# Designing an antibody against the PNT domain of ETS homologous factor

This site on the PNT domain of bonobo (Pan paniscus) ETS homologous factor poses a mixed chemical problem: aromatic rings lie beside charged and polar groups, which are costly to bury without a partner.

Target sequence: STCNVSSGFFGGQWHEIHPQYWTKYQVWEWLQHLLDTNQLDASCIPFQEFDINGEHLCSMSLQEFTRAAGTAGQLLYSNLQHLKWNG

Starting antibody Fv: VH: EVQLVQSGAEVKKPGESLKISCKGSGYTSILDIIGWVRQMPGKGLEWMGDILVIISSTTYSEKFKVQVTISADKSISTAYLQWSSLKASDTAMYYCARLALTIGGESVPVFAYWGQGTLVTVSS VL: DIVMTQTPLSLSVTPGQPASISCRSSQSLLAPNGDNYLHWYLQKPGQSPQLLIYKASNRLSGVPDRFSGSGSGTDFTLKISRVEAEDVGVYYCSQHNESSSTFGQGTKVEIK

All structures and outcomes here are computed, and none has been tested experimentally. Binder residues are marked HC (heavy chain) or LC (light chain), and unmarked residues are the target's. Numbering is sequential along each chain.

## Design 1

The edit puts histidine in place of LC Asn97, a CDR-L3 residue that grazes Tyr25. The variant is predicted to perform worse than the running best, here the starting design. No reliable pose emerges, so crowding by the larger ring is only a guess.

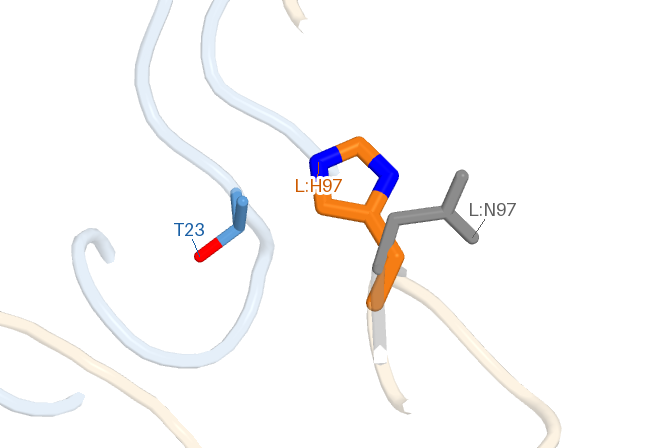
Histidine (orange) in place of LC Asn97 (gray), with target Thr23 (blue). These views use one predicted model apiece and draw its polar contacts as dashes; the text goes by what most predictions agree on, which may be fewer bonds.

## Design 2

Methionine goes in place of HC Leu52, which rests against Trp28 from CDR-H2. The predicted effect is stronger binding, and this becomes the running best. Methionine keeps the contact, and its flexible chain may fit the indole ring better. Elsewhere, LC Asn33 settles against Glu16.

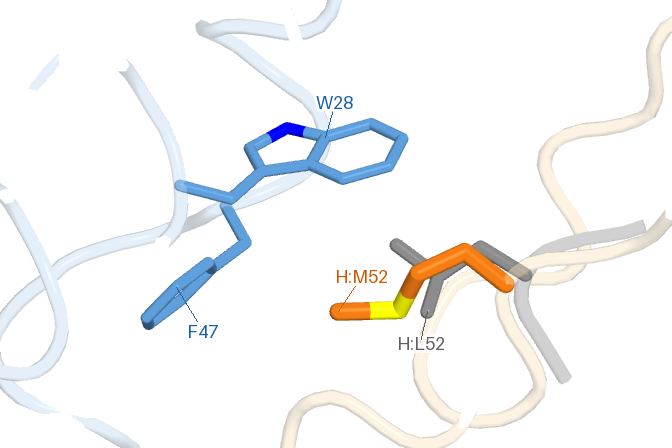
Methionine in place of HC Leu52, with Trp28 and Phe47.

## Design 3

Valine goes in place of LC His96, which touches and hydrogen-bonds to Tyr25 from CDR-L3. The computed outcome is essentially no change, and the edit is dropped. Valine finds no lasting partner. The pose shifts, trading contacts at Glu16, including an unfavorable like-charge pairing, for HC contacts at Ser6 and Ser7, which may compensate.

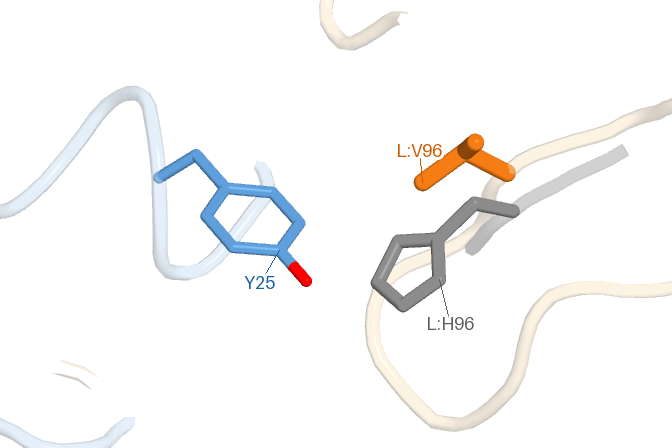
Valine in place of LC His96, with Tyr25.

## Design 4

This design has proline in place of HC Ile30, which lies against Gln32 and Phe47 from CDR-H1. Predicted engagement wanes, so isoleucine stays. The complex cannot be modelled confidently; proline may remove useful packing or distort the loop.

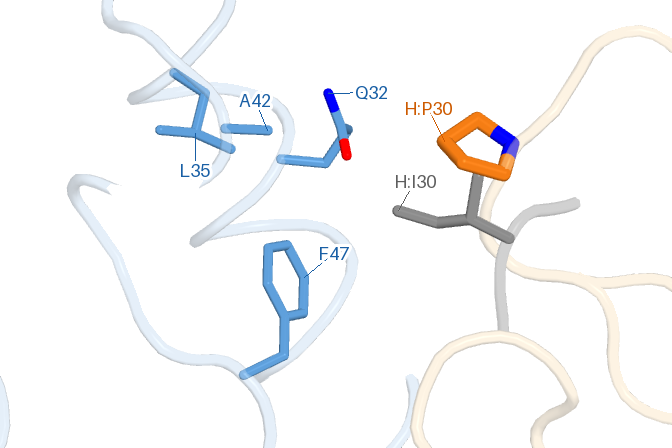
Proline in place of HC Ile30, with Gln32 and Phe47.

## Design 5

Arginine goes in place of HC Glu106, which touches and hydrogen-bonds to Gln13 from CDR-H3. The edit seems to diminish predicted affinity slightly and is dropped. Arginine forms a salt bridge with Glu16, but LC His96 loses Tyr25 and LC Glu98 loses packing against Lys24, perhaps outweighing the gain.

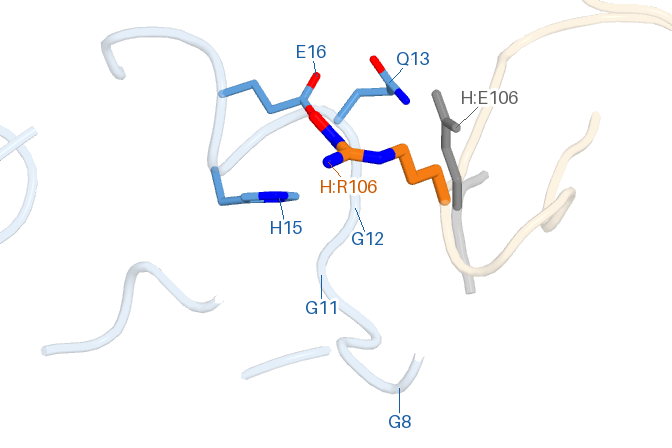
Arginine in place of HC Glu106, with Gln13 and Glu16.

## Design 6

Tyrosine goes in place of HC Ile54, a CDR-H2 residue without a consistent target contact. The variant is predicted to perform better and becomes the running best. Tyrosine brushes Ala42, Ser43 and Phe47, suggesting that its longer reach extends the covered surface.

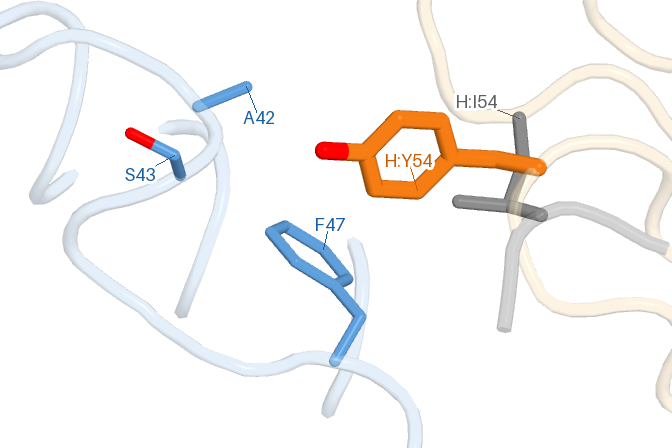
Tyrosine in place of HC Ile54, with Ala42, Ser43 and Phe47.

## Design 7

Four edits come together: asparagine in place of HC Asp32, phenylalanine in place of HC Met52, glutamine in place of HC Glu106, and aspartate in place of LC Asn33. Beforehand, the first position has no regular partner, the second meets Trp28, and the others graze Gln13 and Gly12, respectively. The set strengthens predicted binding, and all four are kept.

In a shifted pose, HC Phe52 spans Trp28 and Phe47, and LC Asp33 meets Ile17. HC Asn32 stays free, HC Gln106 still grazes Gln13, and HC Thr102 gains a hydrogen bond to Glu29. Aromatic packing is a plausible contributor, but no edit can be credited alone.

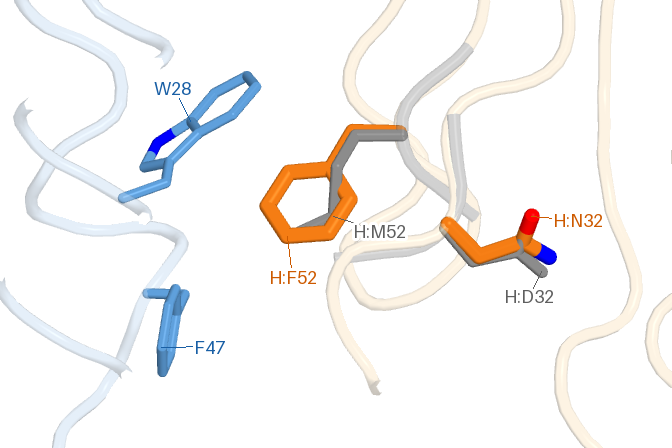
Phenylalanine in place of HC Met52 and asparagine in place of HC Asp32, with Trp28 and Phe47.

## Design 8

Tyrosine goes in place of LC Ala31, which has no lasting contact from CDR-L1. The computed outcome is about the same, so alanine stays. Tyrosine lies against Thr23 and hydrogen-bonds to Gln26 and the backbones of Tyr21 and Thr23. These bonds may merely repay the cost of displacing water.

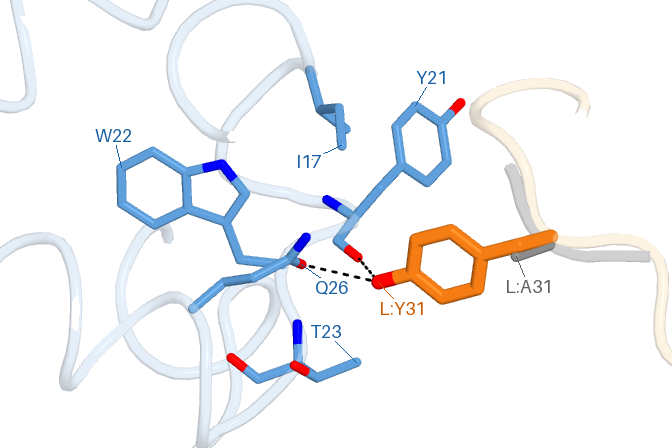
Tyrosine in place of LC Ala31, with Tyr21, Thr23 and Gln26.

## Design 9

The edit is arginine in place of HC Thr102, which hydrogen-bonds to Glu29 from CDR-H3. Predicted engagement persists roughly unchanged, and the running best stands. Arginine forms a salt bridge with Glu29 and a hydrogen bond to the Gly11 backbone, possibly an even trade for the old polar contact.

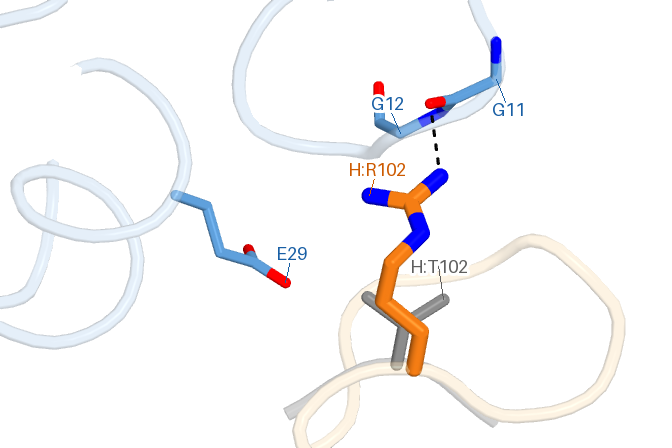
Arginine in place of HC Thr102, with Gly11 and Glu29.

## Design 10

Asparagine goes in place of HC Ile30, which contacts Gln32 and Phe47, and tyrosine in place of LC Glu98, which touches Thr23 and hydrogen-bonds to Lys24. The pair seems to diminish predicted affinity greatly and is dropped. HC Asn30 only skims Gln32 and Ala42, while LC Tyr98 meets Thr23, Tyr25 and Glu29. The pose moves and some HC packing against Tyr25 and Trp28 disappears, a likely cost that either edit could cause.

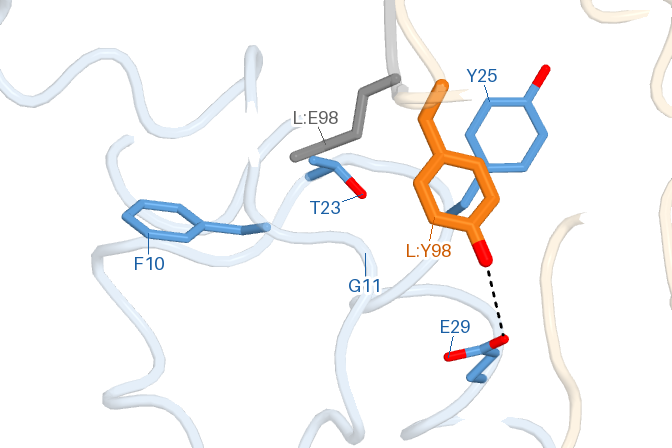
Tyrosine in place of LC Glu98, with Thr23, Tyr25 and Glu29, the old binder overlaid on the new pose.

## Design 11

Aspartate goes in place of HC Tyr54, which now rests on Phe47, and arginine in place of HC Thr102, the partner of Glu29. The variant is predicted to perform far worse and is dropped. It yields no dependable pose. Since the arginine alone is neutral in design 9, suspicion falls on placing a charge beside nonpolar Phe47.

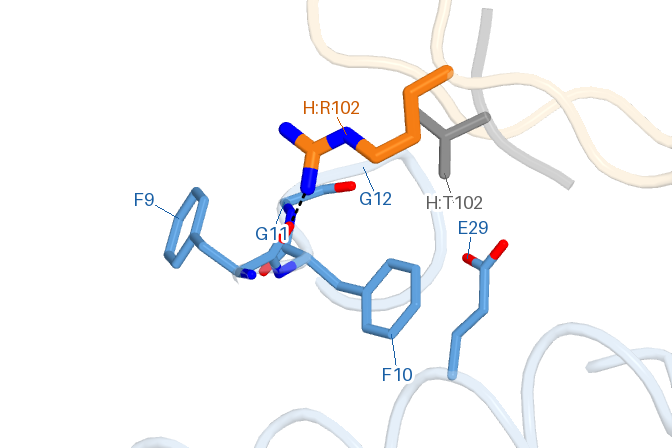
Arginine in place of HC Thr102, with Phe10, Gly11 and Glu29.

## Design 12

In CDR-H3, histidine goes in place of HC Leu101, which lies against Tyr25 and Glu29, and serine in place of HC Gln106, which grazes Gln13. The predicted effect is much weaker binding, and neither is kept. Histidine holds no contact, serine skims Phe9, Gly12 and Gln13, and HC Thr102 loses Glu29. Losing leucine's packing is a likely cause, though the edits are not separated.

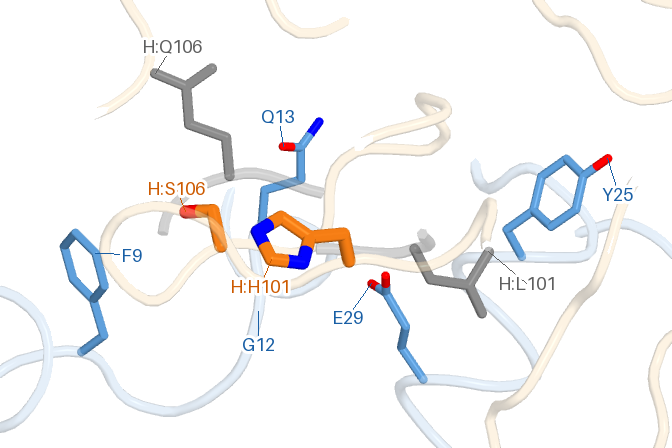
Histidine in place of HC Leu101 and serine in place of HC Gln106, with Gln13, Tyr25 and Glu29.

## Design 13

Leucine goes in place of HC Ile55, which contacts Phe47 and Gln48 from CDR-H2. The computed outcome is a steep decline, so isoleucine stays. Leucine touches the same residues, leaving no obvious local explanation. Hydrogen bonds to Lys24, Glu29 and Gln13 are lost elsewhere, hinting that side-chain branching affects how the antibody sits.

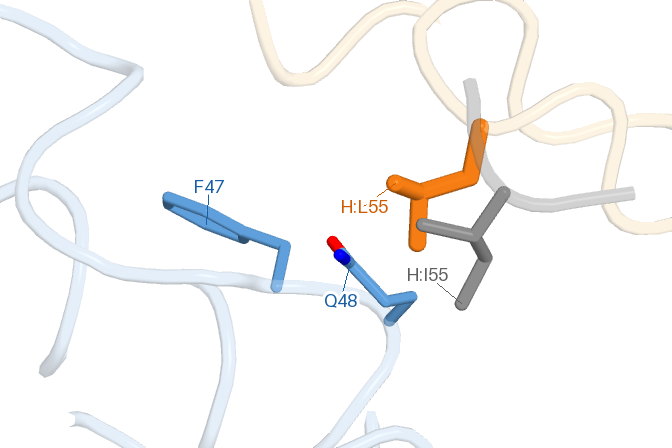
Leucine in place of HC Ile55, with Phe47 and Gln48.

## Design 14

This design has leucine in place of HC Phe52, lysine in place of HC Ser57, glycine in place of LC Asp33, and alanine in place of LC Ser101. The old residues respectively span Trp28 and Phe47, hydrogen-bond to Asp51, touch Ile17, and lack a stable partner. Predicted engagement wanes sharply, and the set is dropped.

Lysine forms a salt bridge with Asp51, but leucine loses Phe47, glycine loses Ile17, and alanine remains free. Hydrogen bonds to Lys24 and Tyr25 also vanish. The combined losses probably outweigh the new charge pair.

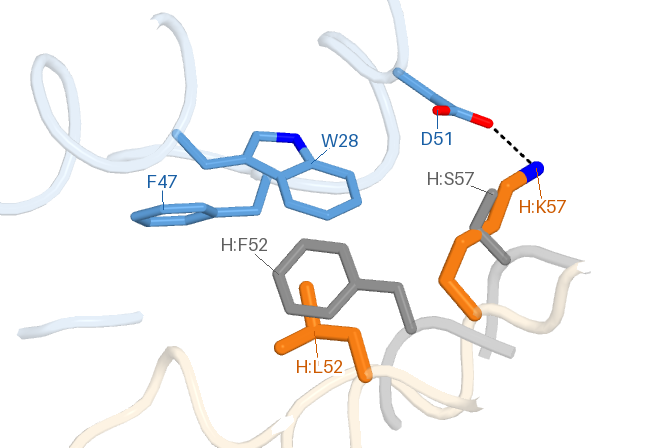
Leucine in place of HC Phe52 and lysine in place of HC Ser57, with Trp28, Phe47 and Asp51.

## Design 15

Leucine goes in place of HC Tyr54, which leans on Phe47. The edit seems to leave predicted affinity intact, and tyrosine stays. Leucine also reaches Phe47, unlike the original isoleucine, suggesting that nonpolar contact matters more here than an aromatic ring.

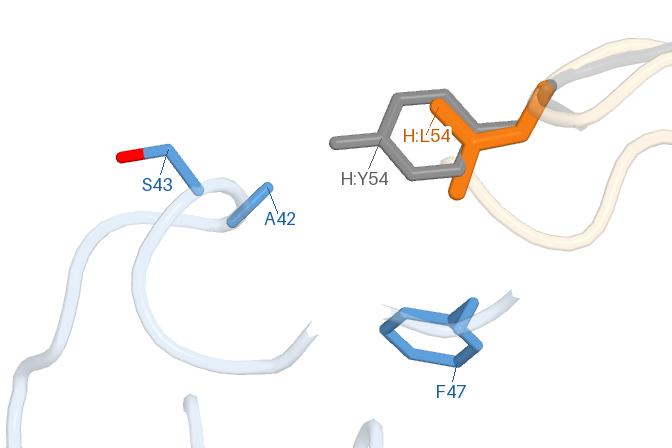
Leucine in place of HC Tyr54, with Ala42, Ser43 and Phe47.

## Design 16

Valine goes in place of HC Phe52, which covers Trp28 and Phe47, and isoleucine in place of LC Asn97, which brushes Tyr25. The variant is predicted to perform far worse and is dropped. No trustworthy pose results. Valine may be too short to span the rings, but design 1 suggests that LC Asn97 is also sensitive.

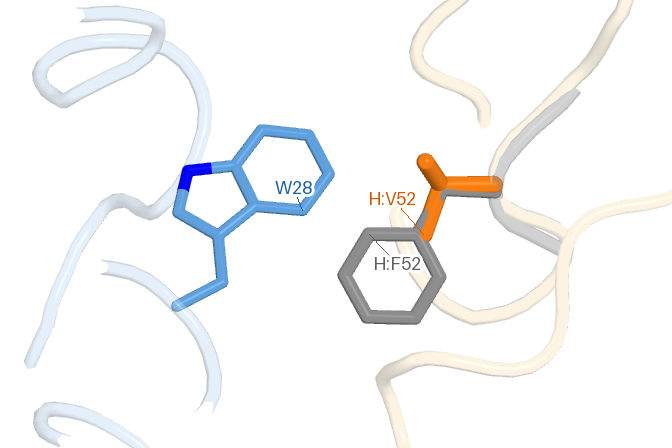
Valine in place of HC Phe52, with Trp28, the old binder overlaid on the new pose.

## Design 17

Arginine goes in place of HC Thr102, which hydrogen-bonds to Glu29, and aspartate in place of LC Ser99, a CDR-L3 residue with no persistent contact. The pair strengthens predicted binding and is kept. Arginine lies against Glu29 and forms a salt bridge, while aspartate finds no steady partner. Given design 9, aspartate appears to contribute, alone or with arginine, but the contacts do not show how.

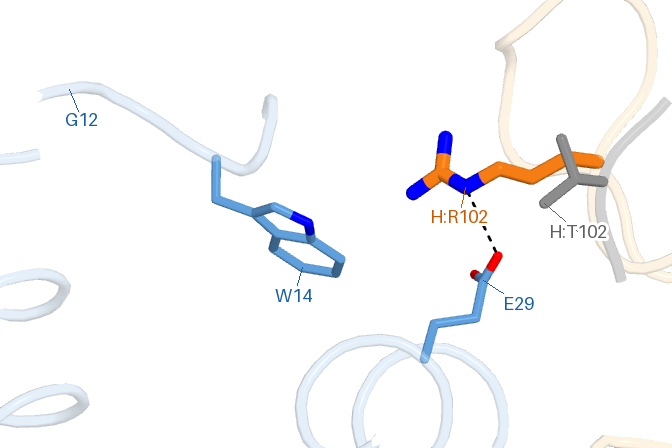
Arginine in place of HC Thr102, with Gly12, Trp14 and Glu29.

## What the predictions favor

Design 17 is the overall best, with a confidently modelled interface and predicted binding far better than at the start. It carries HC Asn32, HC Phe52, HC Tyr54, HC Arg102, HC Gln106, LC Asp33 and LC Asp99.

Final sequence: VH: EVQLVQSGAEVKKPGESLKISCKGSGYTSILNIIGWVRQMPGKGLEWMGDIFVYISSTTYSEKFKVQVTISADKSISTAYLQWSSLKASDTAMYYCARLALRIGGQSVPVFAYWGQGTLVTVSS VL: DIVMTQTPLSLSVTPGQPASISCRSSQSLLAPDGDNYLHWYLQKPGQSPQLLIYKASNRLSGVPDRFSGSGSGTDFTLKISRVEAEDVGVYYCSQHNEDSSTFGQGTKVEIK

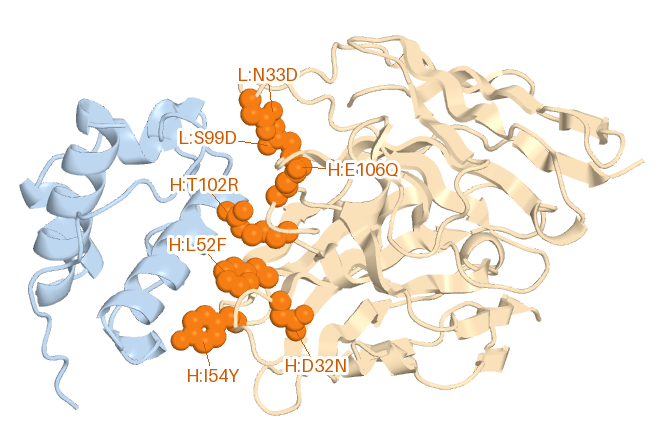
The final complex, with the target pale blue, the binder pale orange and side chains changed from the start as orange spheres.

The predictions favor closely fitted nonpolar cover over Trp28 and Phe47: isoleucine at HC 30 and HC 55, phenylalanine at HC 52, and tyrosine or leucine at HC 54. Leucine at HC 101 appears to serve Tyr25 similarly.

Around this core, the favored design pairs HC Ser57 with Asp51, and HC Thr59 and LC Glu98 with Lys24. HC Arg102 meets Glu29, with a predicted gain seen only alongside LC Asp99.

The predictions argue against proline at HC 30, polar or charged replacements that give up Phe47, smaller side chains at HC 52, and replacing LC Asn97, although several of these warnings rest on combined edits. Even an isomer can be costly at HC 55, and an added hydrogen bond or salt bridge does not by itself ensure better predicted binding.